The binder covered a broad surface of a TatD DNase family protein from Variovorax: an exposed strand, the helix beside it, and neighboring loops and helices that mix hydrophobic and charged side chains.

Target sequence: MNTDSKGARPPLVDIGVNFHSAQLASMTSPLLARAKAAGVAQILATGTSLASSRLALDLAKANPGVVFATAGVHPHGAKSHDTATFHELIELWKCPEVVAVGECGLDYNRNFSTPQAQRTAFEQQLSMAVETRKPLFLHCRDAFTDFHDMLAPVVADGARGVVHCFTGNRAEAEAFLEMGLDIGITGWVTDLQRG

The starting design was an 84-residue minibinder: GKYVEMVARPVPTDDGIDVYLTGAVYETDDDDEEALEYPSPGIILILAAIMRIPRSKIEIEGMSLADIAFEAIDRFLDYIKSLL

Here is the predicted structure of the unmutated complex.
């Protein structure tokens, strides 16, 4: 990532936008042109299931150099993840348009899938991020200890990524940053006053 | 309302730490909490910045990596708000 020190304002770098693949699929050509006019260089289409990961890949192939995909199984969908799904995801991860393993991780807030199903799916995807050397697009909610303990050995093996929608405390942020992970913060503009 | 997504990557340098920031602001009336992780395509602002945190400030204030990242995020958010 290059810096530009010539301007009076913070220098511009490559700009990417993260969309769920279903939301991006409903975009029209004028919407994509509007994003490009606003300075969007790259769009990340996020897969969260086998089906949405395939959609993300299709979108990336239809928009080369502009749209890139992730492929993975979100912790909410871990209960439906099986050996057949995993083998099909392996084929998606071979594609150069799929630039990350994810969205994957743990979400103990709602437990739409059991914690054990979530950990099983997450572990499989972590091993593939190491194997493929693709970065991780990570989800963690109310599951810091298990998430960190599962991530630590794969980061030691060279895995990198972003903790998307980080909602933890400062000590948790410190731990992720010390591991070399990026931190994503989301929220309502009027509500983001963390000081 | 306006919803923001920001990503911060602290990068050590000879003179301190540079925090690389990207951000997007969306206009949405979607109130499903899980849908807010994946904002609708009502994009109103996209920007990036590098926020430089000098070694002297880090050393004087005893800043951790989290301190540095959130300092940069707060400054970036203030800048975003000034554009809205």
């Amino acid at each position: 990532m290059n810096t530009d020190s010539k301007g009076a304002r913070p220098p511009l770098v490559d700009i990417g936008v993260n969309f769920h693949s279903a939301q991006l699929a409903s975009m029209t050509s004028p919407l994509l042109a509007r994003a490009k006019a606003a300075g969007v260089a790259q769009i990340l289409a996020t897969g969260t299931s086998l089906a949405s990961s395939r959609l993300a890949l299709d979108l990336a192939k239809a928009n080369p150099g502009v749209v890139f995909a992730t492929a993975g199984v979100h912790p909410h969908g871990a209960k439906s993840h099986d050996t057949a799904t995993f083998h099909e995801l392996i084929e998606l991860w071979k594609c150069p348009e799929v630039v990350a393993v994810g969205e994957c991780g743990l979400d103990y807030n709602r437990n739409f899938s059991t914690p054990q199903a979530q950990r099983t799916a997450f572990e499989q995807q972590l091993s593939m991020a190491v194997e493929t050397r693709k970065p991780l697009f990570l989800h963690c909610r109310d599951a810091f200890t298990d998430f960190h303990d599962m991530l630590a050995p794969v980061v030691a093996d060279g895995a990198r990524g972003v903790v998307h929608c980080f909602t933890g405390n400062r000590a948790e942020a410190e731990a992720f940053l010390e591991m070399g992970l990026d931190i994503g913060i989301t929220g309502w503009v009027t509500d983001l006053q963390r000081g | 309302g306006k919803y923001v997504e920001m990503v911060a990557r602290p990068v050590p340098t000879d003179d301190g730490i540079d925090v690389y920031l990207t951000g997007a602001v969306y206009e949405t009336d979607d109130d499903d909490e899980e849908a807010l992780e994946y904002p609708s395509p009502g994009i109103i602002l996209i920007l990036a910045a590098i926020m430089r945190i000098p070694r002297s400030k880090i050393e004087i204030e005893g800043m951790s990596l989290a301190d540095i990242a959130f300092e940069a995020i707060d400054r970036f958010l203030d800048y975003i708000k000034s554009l809205l």

Its first strand paired with target residues I183 to V189, its third helix lay against target R170 to E178, and a loop reached toward target H20. All structures and binding outcomes described here came from computation, and none was measured in the lab.

## Design 1

T22S and Y38H together were predicted to improve binding, and the result became the baseline. Binder Y38 had rested against target H20 and Q23. The smaller histidine kept the H20 contact and formed a hydrogen bond to target E103, whose carboxylate suits a polar ring. Binder S22 only grazed target L12, so H38 seemed the likelier contributor.

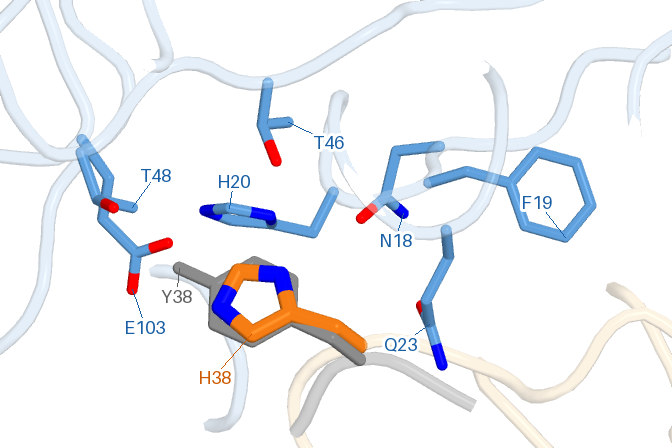
Y38H near target H20, Q23 and E103, with the old side chain gray, the new one orange and target residues blue. In every panel, a dashed line is a polar contact in that particular model; the text follows the consensus of the predictions, so the two can differ.

## Design 2

The predicted effect of E5Q, P41G, S64K and D78E was positive, and all four joined the baseline. Binder Q5 kept a hydrogen bond to target N18 but lost one to H164. G41 gave up proline's contacts with target M27, L31 and R34, K64 lay against target E174 in place of serine's hydrogen bond, and E78 made no lasting contact. The binder also shifted. Lysine may have complemented the acidic E174, but the contacts did not clearly explain the gain.

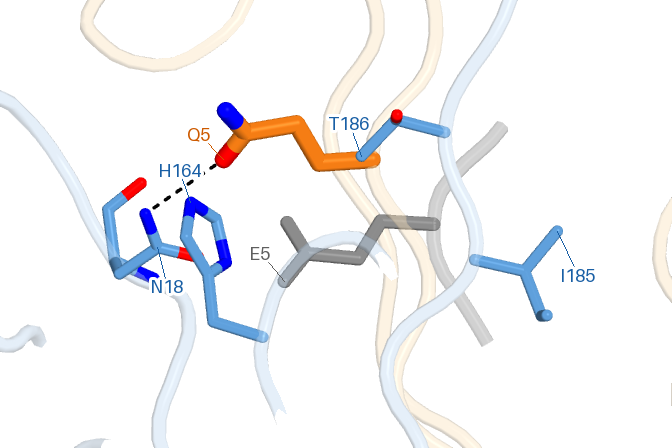
E5Q beside target N18, H164 and T186.

## Design 3

P10K and L36M were predicted to be highly damaging, so the baseline stood. Binder position 10 still met target L177, and position 36 still met target W188. However, the binder moved, and its third helix lost contact with target A173 and I185. A charged lysine may have suited the hydrophobic L177 poorly, although methionine could have shared the blame.

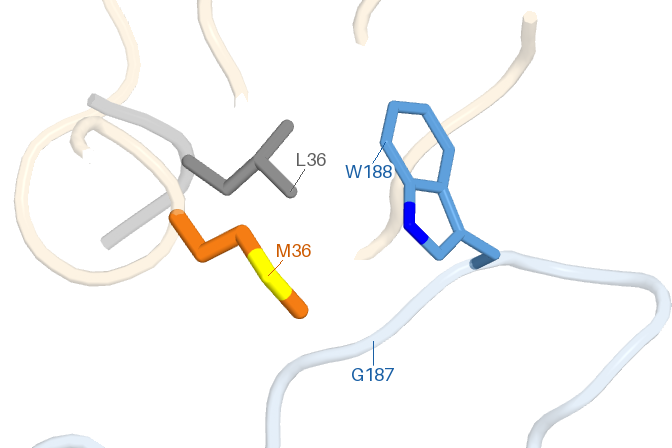
L36M near target G187 and W188, with the old binder laid onto the new pose.

## Design 4

Combining M6R, R9M, A66P and L84K had a strongly negative predicted effect, and the changes were dropped. The binder could no longer be placed reliably. M6R and L84K put charges where hydrophobic side chains had met target I185 and V189, while R9M removed a positive charge beside target D182. Proline, lacking an amide hydrogen, probably could not preserve the backbone hydrogen bond from binder A66 to target E174.

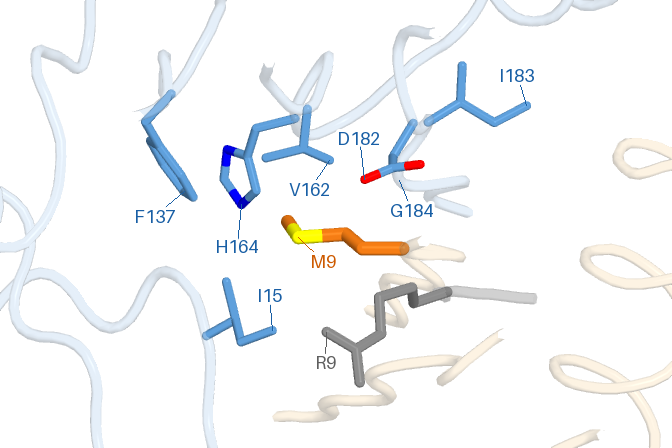
R9M near target I15, V162 and D182.

## Design 5

P10L, A24N, S40T and I46T were predicted to be advantageous and were carried forward. In a shifted pose, binder L10 kept a hydrophobic contact with target L177. On the third strand, T46 touched target L12 and G39 as well as V40, which isoleucine had already reached. Binder N24 and T40 made only glancing contacts. The binder may have settled more closely around target V40, but no single change could be credited.

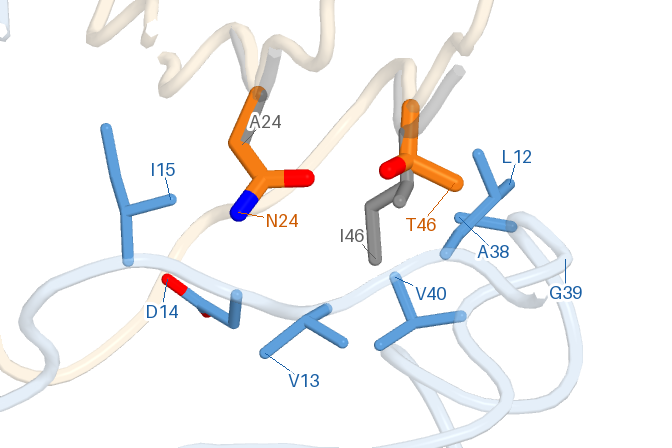
I46T and A24N near target L12, I15 and V40, with the old binder laid onto the new pose.

## Design 6

L10R, E34K and F70L were predicted to impair binding severely and were discarded. With no dependable pose, only the old contacts offered clues. Arginine brought charge to the position facing target L177, and E34K reversed the charge that had paired with target R110. Leucine also offered less surface than the F70 ring, which had covered target R170, A173 and I185.

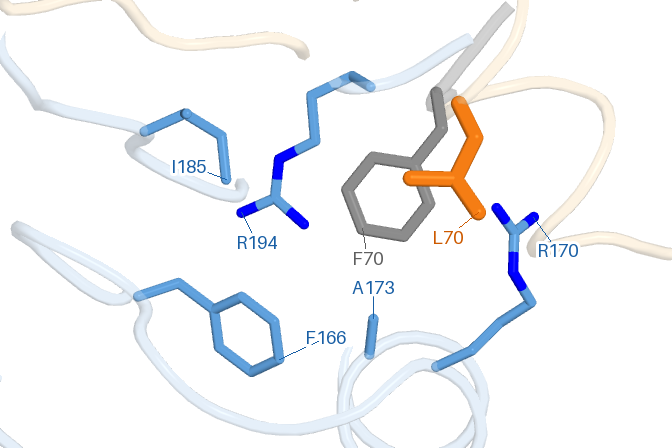
F70L near target R170, A173 and I185, with the variant laid onto the earlier pose.

## Design 7

V4L, Q5H and D74S were predicted to be tolerated, with no clear gain, so the baseline stayed. Binder L4 kept the backbone hydrogen bond to target G187 while its side chain traded target V189 for L192. H5 still rested on target T186, and position 74 remained out of steady contact. Strand pairing relies on backbone atoms, which may explain this tolerance.

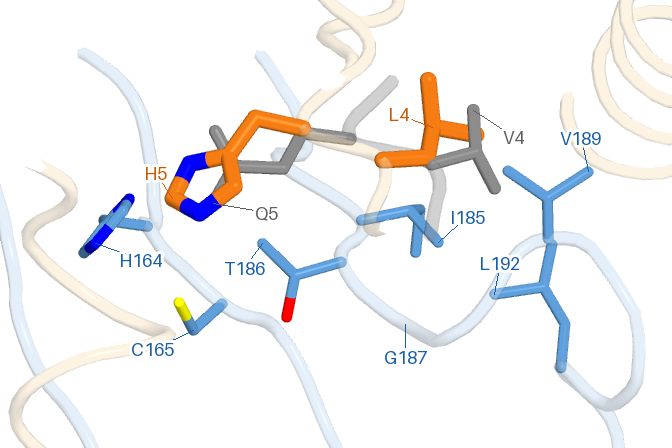
V4L and Q5H beside target T186, G187, V189 and L192.

## Design 8

For V7K, T28M, E37H and H38Y, the predicted effect was strongly negative, and none was kept. No trustworthy complex emerged. Binder E37 had formed a salt bridge with target R141, which histidine could not replace, and H38Y removed the histidine bonded to target E103. Those losses were plausible causes, as were the longer side chains at position 7, near target V162, and position 28, against target W188.

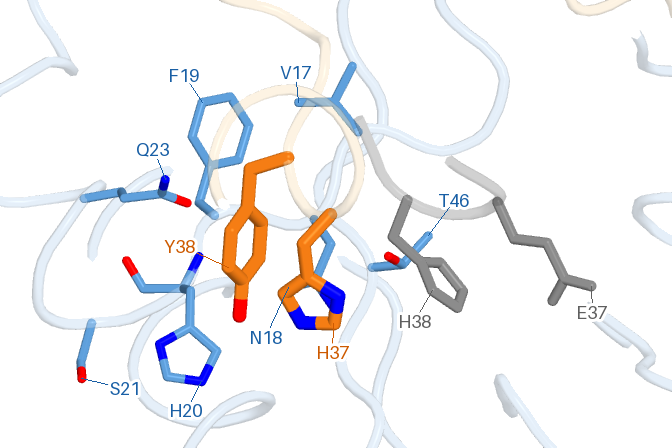
H38Y and E37H near target N18, H20 and Q23, with the variant laid onto the earlier pose.

## Design 9

Y20K, V25T, G41Q and D67Y were predicted to be very damaging, leaving the baseline in place. On the third helix, binder D67 had formed a salt bridge with target R170, whereas the uncharged tyrosine only brushed it. The other three positions had faint contacts at most, before and after. The lost charge pair was the most visible candidate, though the pose also shifted.

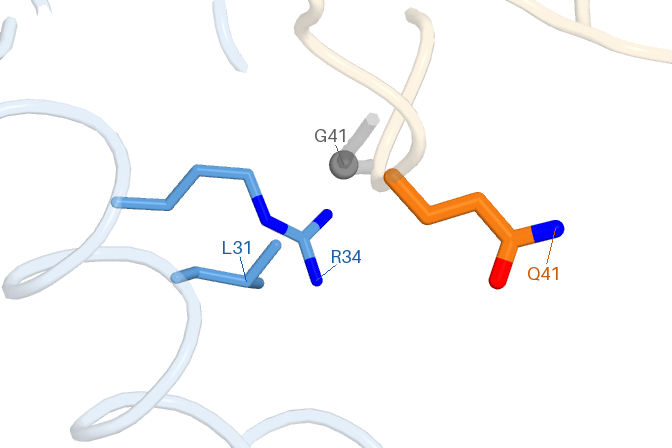
G41Q beside target L31 and R34.

## Design 10

Y3R, Q5N and L65Y were predicted to impair binding greatly and were set aside. Binder R3 stayed against target G187 and W188 but lost tyrosine's hydrogen bond and packing with T186. The shorter N5 also left T186, bonding instead to the backbone of target D14, and binder L36 lost target W188. Since Y65 retained leucine's contacts, a poorer fit along the target strand seemed the likelier cause.

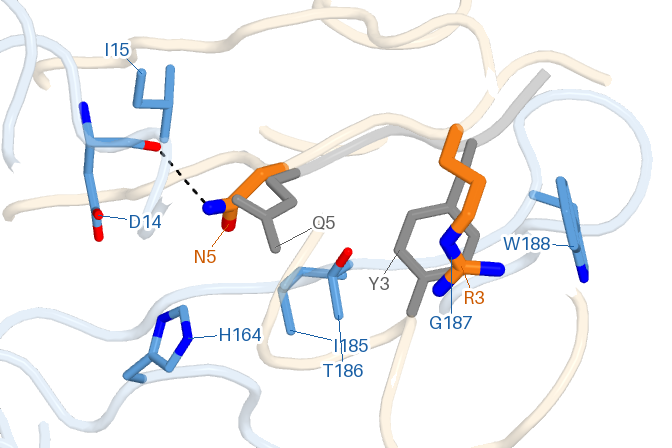
Q5N and Y3R near target D14, T186 and W188.

## Design 11

With R9F, L47P, L65I and L84M, the predicted effect was sharply negative, and the baseline held. The binder's placement became uncertain. Phenylalanine could not reproduce the salt bridge from binder R9 to target D182, and proline may have disrupted the binder's third strand. Isoleucine also altered the shape facing target L177 and E178, whereas binder L84 had only skimmed target V189.

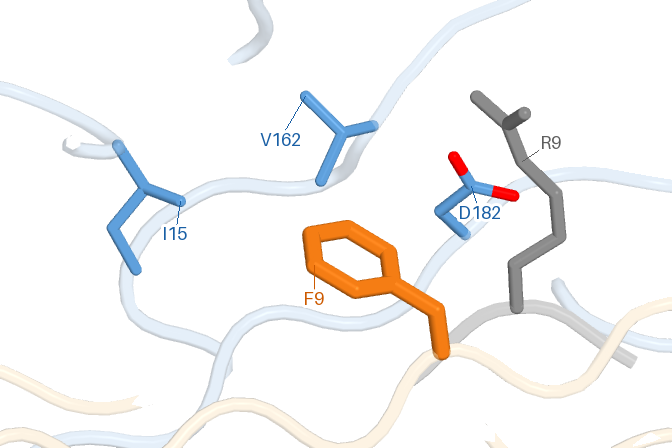
R9F near target I15, V162 and D182, with the variant laid onto the earlier pose.

## Design 12

L47I, L65R, A66E and F76L were predicted to be severely damaging and were not retained. No reliable bound arrangement was found. Binder L65 and A66 had both made backbone hydrogen bonds to target E174. Glutamate at position 66 may have repelled that residue, while arginine replaced a hydrophobic partner of target L177. Binder positions 47 and 76 had little or no target contact, but could have affected folding.

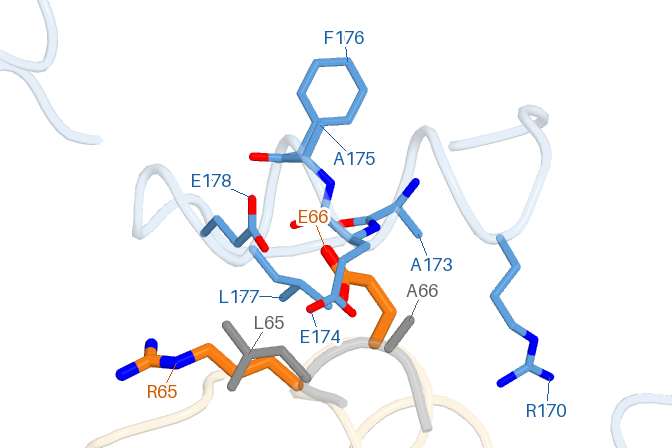
L65R and A66E near target E174, L177 and E178, with the variant laid onto the earlier pose.

## Design 13

The predicted effect of L10M, D30Y and A49T was about neutral, so the baseline was unchanged. Binder M10 kept the contact with target L177, consistent with a preference for nonpolar side chains there. Y30 made only light contact with target Q23 and W188, as did T49 with target M1.

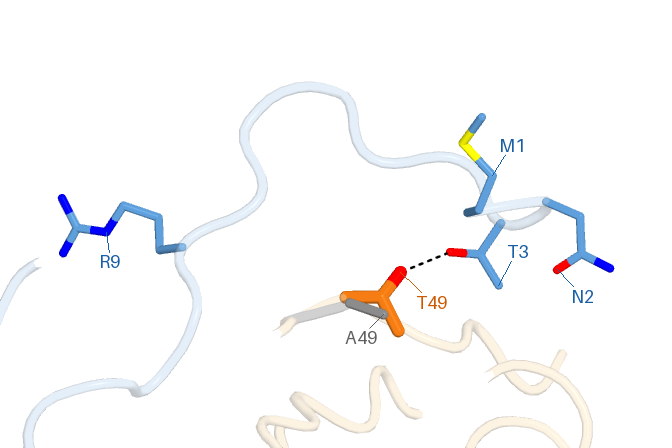
A49T near target M1, N2 and T3.

## Design 14

A8Q, R9Y, P39F and I50T were predicted to impair binding substantially and were dropped. The complex had no well-defined pose. R9Y removed the charge paired with target D182, and glutamine may have crowded the site where binder A8 paired with target I183. P39F put a bulky ring in the loop beside target G16 to N18, while binder I50 had been peripheral. These effects could not be separated.

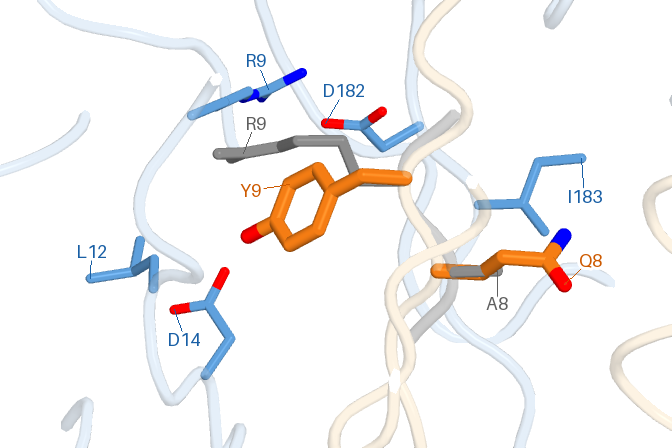
R9Y and A8Q near target D14, D182 and I183.

## Design 15

I43L, L47A and A69L were predicted to improve binding and were adopted. On the third helix, binder A69 had scarcely reached target L177. Leucine settled against both L177 and I183, and nearby binder I73 gained contact with target I185. Binder L43 and A47 made less contact than their predecessors, so fuller hydrophobic packing by L69 was the likeliest explanation, although it was not tested alone.

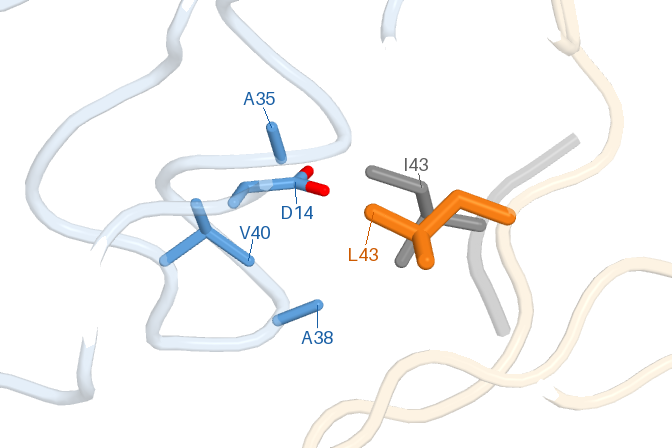
I43L near target A35, A38 and V40.

## The resulting binder

Design 15 was the best overall and was predicted to bind far better than the start. It carried E5Q, P10L, T22S, A24N, Y38H, S40T, P41G, I43L, I46T, L47A, S64K, A69L and D78E.

Final sequence: GKYVQMVARLVPTDDGIDVYLSGNVYETDDDDEEALEHPTGGLILTAAAIMRIPRSKIEIEGMKLADILFEAIDRFLEYIKSLL

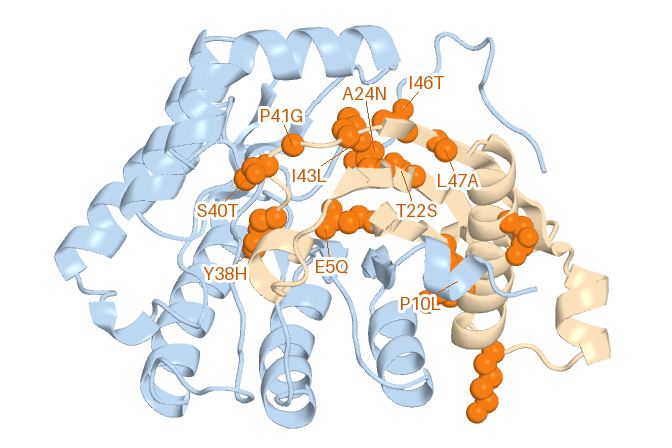
The final complex, with the target pale blue, the binder pale orange and side chains that differ from the start as orange spheres.

The predictions favored a binder strand paired with target I183 to V189 through the backbones of positions 2, 4, 6 and 8. Along it, aromatic Y3 met target T186 and W188, hydrophobic M6 met target I185, and positive R9 met target D182. They also favored nonpolar side chains at binder positions 10, 65, 69, 70 and 73, covering target A173, L177, I183 and I185. Polar partners completed the interface: binder H38 for target E103, acidic E37 and D67 for target R141 and R170, and the backbone of positions 65 and 66 for target E174.

Because changes came in groups, the warnings remained inferences. The predictions disfavored designs that put charge against target L177, removed the binder's salt-bridging side chains, gave up side-chain contact with target T186, or placed proline or glutamate at binder position 66.